Designing a minibinder against the clostridial metallopeptidase ImmA

This site posed a mixed chemical problem: an exposed strand edge offered backbone hydrogen bonds, but was flanked by both greasy and charged side chains. The target was ImmA, a metallopeptidase from Clostridia, and the binder had 63 residues. Nothing was tested at the bench; all structures and binding effects came from computation.

Target sequence: MINIHARVKHLIQKYGTRNPAKIIAYLGINLLYEDLGEETKGFYINLITNKYIVVNSNLDEDEIRIILAHELGHAMLHYHKSTCYLREYTLFPRGRTENEANKFAAELLIDEKELDEFLLLDNICVDQLACYYGVPKKLIEYKFNK

Starting binder: MSNLTEEELVIIIRKYLAENVIGSEHIYFEIDKKNGTMKVENLSEEYTQELKEVIEEYAKQKQ

Folding the sequences together gives this model.
């Protein structure tokens, strides 16, 4: 089992940011915003020489941020190199790899130090946390599920 | 597809996905331009084969 929390913590420490677009840039991955129609939210291309993340420009800023964190999760956990690494991860059930990418996104976008400051507020619920972080409730659940 | 630039490949793929694909939100491509191989995840085999044909047709027209 990959310790996604530790992986994300090291990434944040290395680059000094939780912003997925900035991390993508620091990793040398080309980030493009393009019209992908109505259903495709994004795609990732590994061309051996260069890597591309393309996100649907029709999405609003909050959803783009979430998609970028999700795709960065795949890039870091599942598509890291152009070796047999990819083949090993593609043998896993798709539900597992999507859950891992969602856990990565939750760890990146939700700073638990800010939650510690809310410990004195007894009435904080999942809806309020989702609103505060600008993320769906599912990501709050991914952050805190074991 | 070896005569296409990386930018041209991305444009072709973007256009194909935007115009034709239903039911795939997040798609992964691993493309070896030099050897002409393409691995795709989360895209049907039918869409994948059609995309390969579109890419090769574009490569022929570029000549």
């Amino acid at each position: 089992m990959i310790n996604i929390h530790a992986r994300v913590k090291h990434l944040i420490q290395k680059y000094g940011t939780r912003n997925p677009a900035k991390i993508i840039a620091y990793l040398g991955i080309n980030l493009l915003y393009e019209d992908l129609g109505e259903e495709t939210k994004g795609f990732y291309i590994n061309l051996i020489t260069n890597k591309y993340i393309v996100v649907n420009s029709n999405l609003d800023e909050d959803e783009i941020r979430i998609i970028l964190a999700h795709e960065l999760g795949h890039a870091m956990l599942h598509y890291h190199k152009s070796t047999c690494y990819l083949r090993e991860y593609t043998l896993f059930p798709r539900g597992r790899t999507e859950n891992e990418a969602n856990k990565f996104a939750a760890e990146l976008l939700i700073d638990e130090k800010e939650l510690d400051e809310f410990l004195l507020l007894d009435n904080i619920c999942v809806d309020q946390l989702a609103c505060y972080y600008g993320v769906p409730k599912k990501l709050i659940e991914y952050k805190f599920n074991k | 597809m070896s005569n296409l630039t990386e930018e041209e490949l991305v444009i072709i793929i973007r256009k194909y996905l935007a115009e034709n694909v239903i039911g795939s939100e997040h798609i992964y491509f691993e493309i070896d331009k030099k050897n002409g191989t393409m691995k795709v995840e989360n895209l049907s085999e039918e869409y994948t084969q059609e995309l390969k044909e579109v890419i090769e047709e574009y490569a022929k027209q570029k000549q």

The binder's first strand paired with target G42, Y44 and N46, while its first helix covered target L36, F43 and Y52. Each mutant was compared with the parent, meaning the best design up to that point. Mutations always refer to the binder.

R14P+N42E made a far poorer predicted binder. Helix residue R14 had lain against target E34, L36 and F43; proline touched target F43 and Y85 in an altered pose. Loop residue 42 lost its contact with target R94. Proline may have distorted the helix, but the two effects could not be separated.

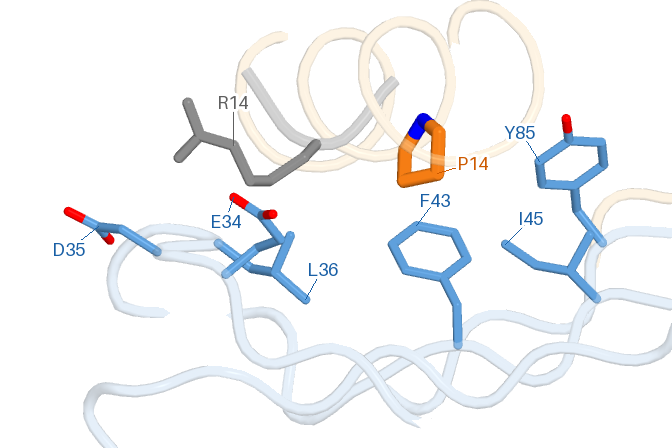
R14P near target E34, L36, F43 and Y85, with the old side chain gray, the new one orange and target residues blue. Here and below, any dashes link polar atoms that lie close in one sampled model; the description keeps to bonds found in a majority of the models.

F29H was predicted to weaken binding greatly. Strand residue F29 had rested on target F43 and I45 while its backbone paired with target Y44 and N46. Histidine gave no reliable pose, perhaps because its polar ring suited that greasy patch badly.

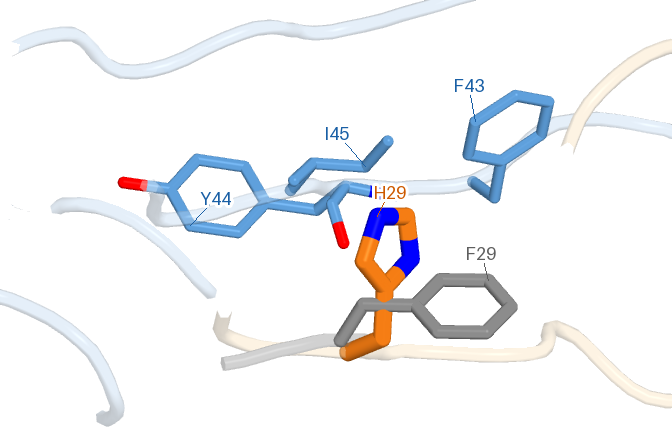
F29H, overlaid on the parent's pose, beside target F43, Y44 and I45.

With F29Y, predicted binding again fell sharply, and the placement was uncertain. Tyrosine only added a hydroxyl, suggesting that the spot against target F43 and I45 lacked either room or a partner for it.

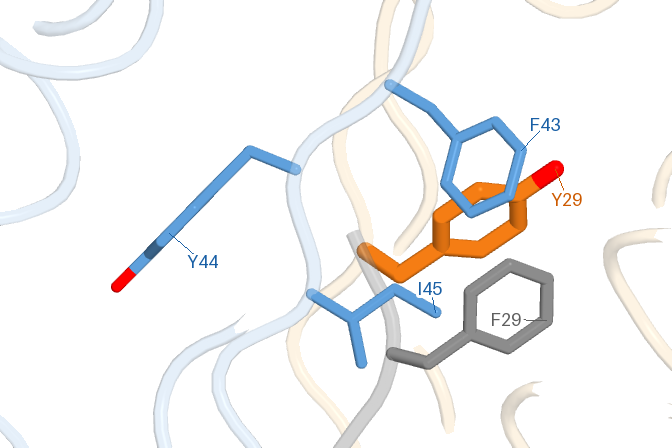
F29Y beside target F43, Y44 and I45.

R14A+I22K left predicted binding about the same. Alanine retained only the contact with target F43, and the pose shifted. Loop residue 22 went from leaning on target E39 to forming a salt bridge with it, for no net gain.

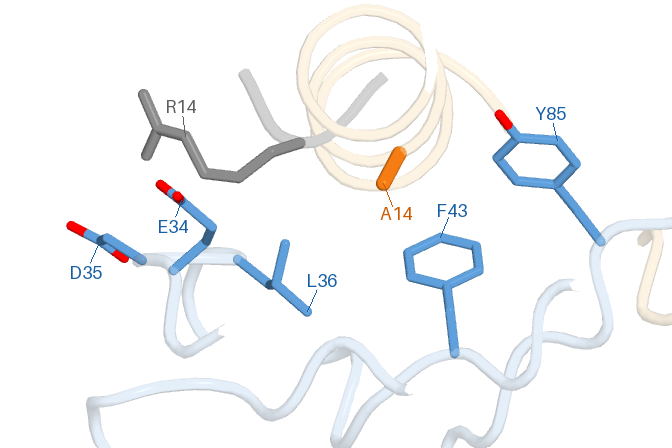
R14A near target E34, L36 and F43.

A18D was a much poorer predicted binder. The small helix residue A18 had touched target L36, and no dependable pose emerged with aspartate. Placing a charge against leucine was probably costly.

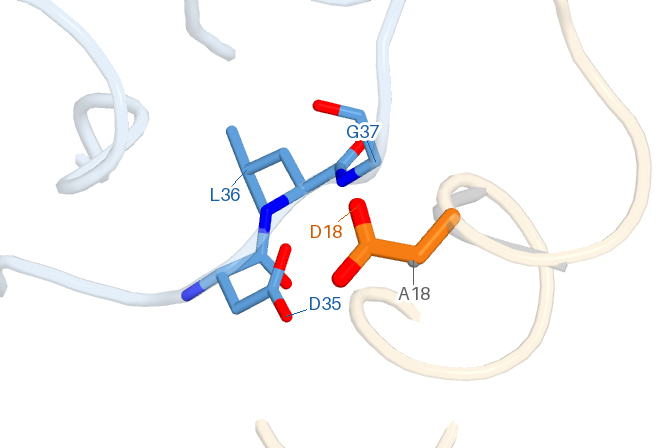
A18D, overlaid on the parent's pose, near target D35, L36 and G37.

Y28K weakened predicted binding severely. The strand tyrosine had packed against target Y44 and Y79, whereas the lysine mutant could not be placed with confidence. A slender, flexible chain may have been a poor substitute for the flat ring.

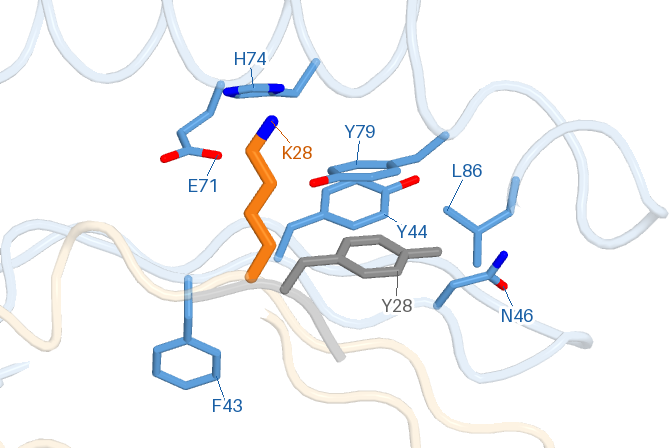
Y28K, overlaid on the parent's pose, near target Y44, E71, H74 and Y79.

F29T also produced a far poorer predicted binder, with no trustworthy pose. Threonine generally suits strands, but likely covered too little of target F43 and I45. All three replacements were more polar than phenylalanine, pointing to a need for a fully nonpolar side chain.

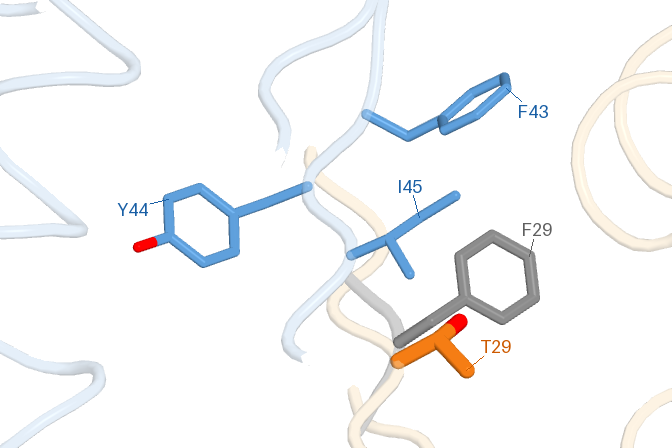
F29T beside target F43, Y44 and I45.

A18V+I31L made little difference to predicted binding. Valine still touched target L36, and leucine kept the strand's backbone bond to target N46 and its packing against target L47. Binder I22 lost contact with target E39, but both nonpolar swaps appeared tolerable together.

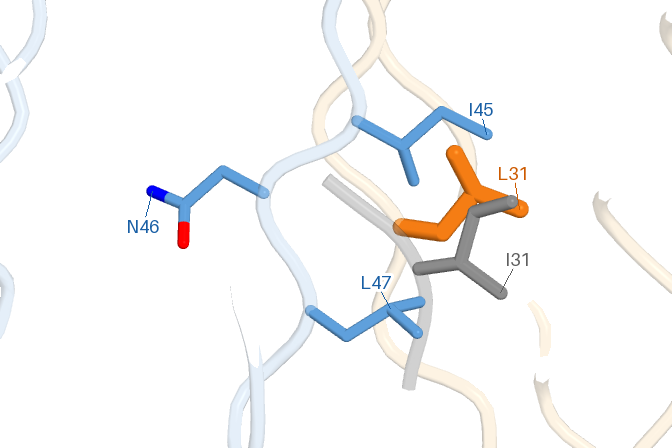
I31L beside target I45, N46 and L47.

R14A alone was predicted to bind about as well as the parent. It again gave up target E34 and L36, kept target F43 and changed the pose. Arginine thus seemed dispensable here, so its loss alone was unlikely to explain the R14P+N42E result.

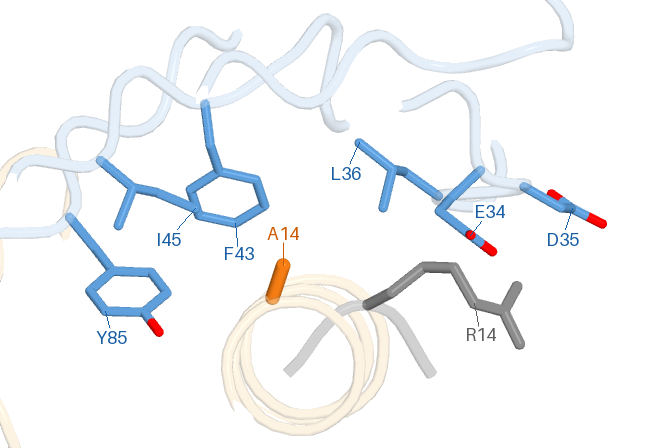
R14A near target E34, L36, F43 and I45.

For I13A, the prediction was much weaker binding. Helix residue I13 had pressed against target F43, and alanine yielded no credible pose. Trimming it probably left a gap in the hydrophobic cluster.

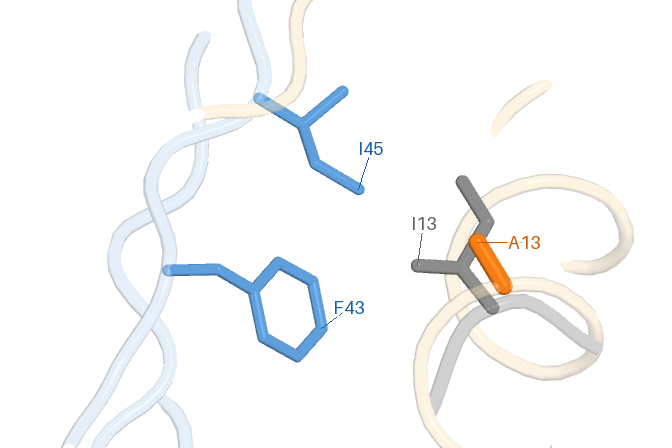
I13A, overlaid on the parent's pose, beside target F43 and I45.

Y28R was a better predicted binder and became the parent. Arginine kept the packing on target Y44, exchanged target Y79 for packing and a hydrogen bond with target H74, and formed a salt bridge with target E98. Binder I22 lost its contact with target E39. Since lysine had fared badly, charge alone was an unlikely explanation; arginine's reach and flat, hydrogen-bonding tip may have mattered.

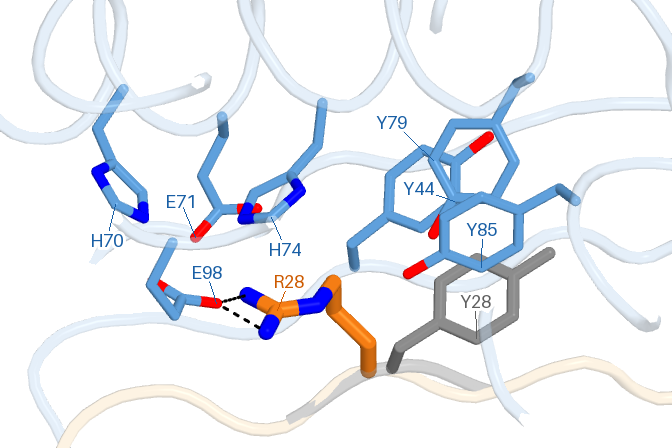
Y28R among target Y44, H74, Y79 and E98.

A18T+R28Y was predicted to strengthen binding further and was carried forward. Threonine sat against target L36, as alanine had. The restored tyrosine gave up target H74 and E98, stayed on target Y44 and hydrogen-bonded to target E71. Binder R14 gained a salt bridge to target E34, while binder N42 lost a hydrogen bond to target R94. This mutant differed from the start only by A18T, implicating threonine in the gain over that design, though its own contact did not show why.

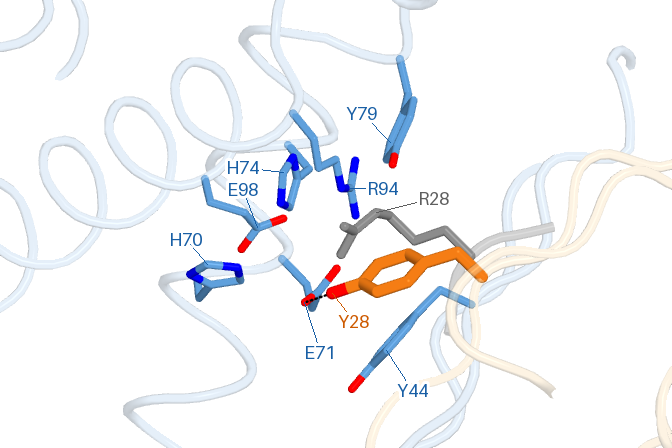
R28Y among target Y44, E71, H74 and E98.

I13F+I27W gave a far poorer predicted binder without a settled pose. I13 had touched target F43, and the backbone of strand residue I27 had paired with target G42 and Y44. The larger rings may have crowded the interface, but neither could be blamed individually.

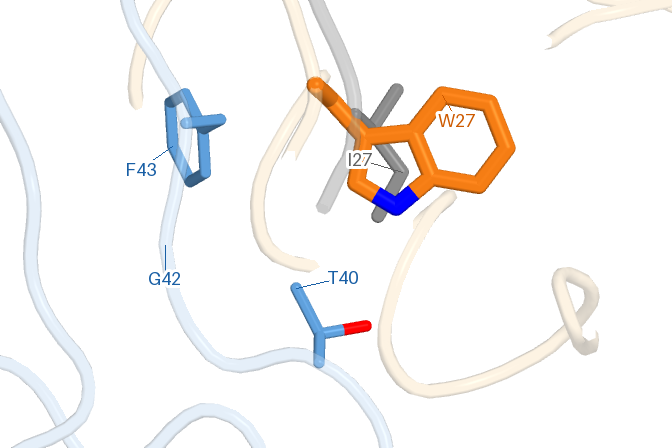
I27W near target T40, G42 and F43.

E30H strengthened predicted binding and became the new parent. The strand glutamate had touched target L86; histidine instead packed against target Y79 and Y85 and hydrogen-bonded to the backbone of target C84. Binder V10 and I13 also reached target I45, and binder T37 bonded to target Y85. A polar ring plausibly suited this tyrosine-lined loop better than a carboxylate.

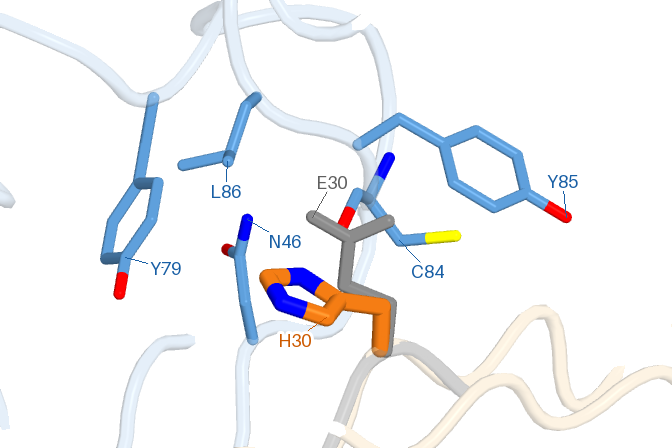
E30H near target Y79, C84, Y85 and L86.

L17N made the design a far poorer predicted binder. Like the helix leucine, asparagine touched target F43, and it added a hydrogen bond to target T40. However, binder V10 and R14 came off target F43, and binder T18 left target L36. New contacts from binder I27, D32 and E41 did not compensate, suggesting that the amide had unsettled the helix's hydrophobic packing.

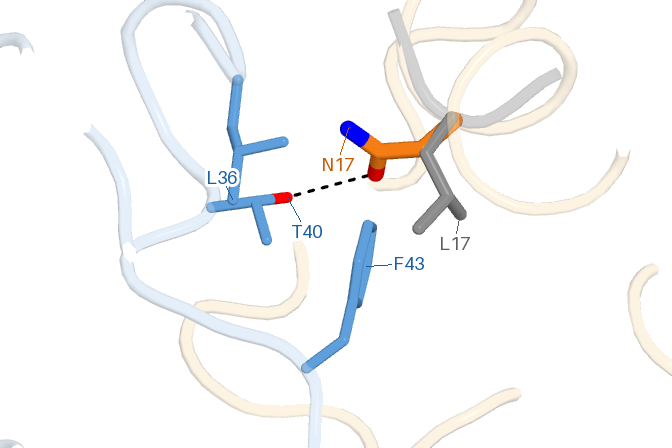
L17N beside target L36, T40 and F43.

E41Q was predicted to weaken binding. E41, on the binder's second strand, had formed a salt bridge with target R94, while neutral glutamine made no lasting contact. Binder H30 also lost target Y79, C84 and Y85, although binder D32 picked up target I48. The charge pair may have helped hold this side of the interface together.

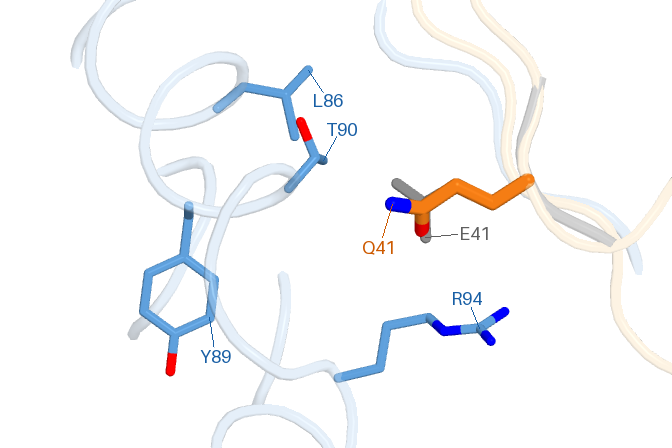
E41Q near target L86, Y89 and R94.

The best design overall was A18T+E30H, a far better predicted binder than the start, with a confidently modelled interface.

Final binder: MSNLTEEELVIIIRKYLTENVIGSEHIYFHIDKKNGTMKVENLSEEYTQELKEVIEEYAKQKQ

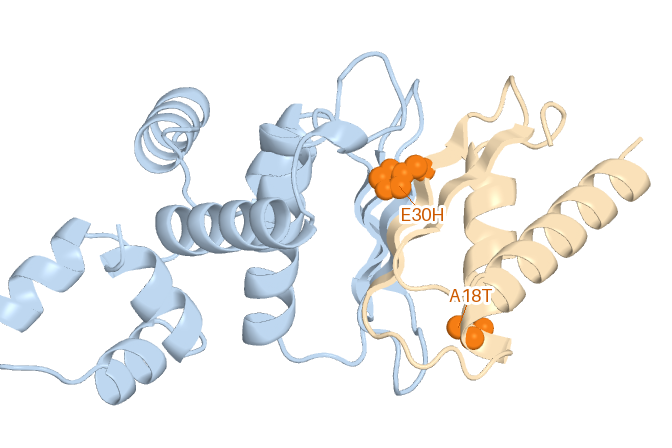
The final complex, with the target pale blue, the binder pale orange and side chains that differ from the start as orange spheres.

The predictions favored a binder strand paired with target G42, Y44 and N46, backed by nonpolar packing on target F43 and I45 from binder I13, L17 and F29. Around that core, they favored threonine at binder position 18 against target L36, tyrosine or arginine at 28 beside target Y44, histidine at 30 against target Y79 and Y85, and glutamate at 41 opposite target R94. Binder positions 14, 22 and 31 tolerated some change. The changes to avoid were added polarity at 17 or 29, alanine at 13, aspartate at 18, lysine at 28 and loss of the charge at 41, along with the pairs R14P+N42E and I13F+I27W.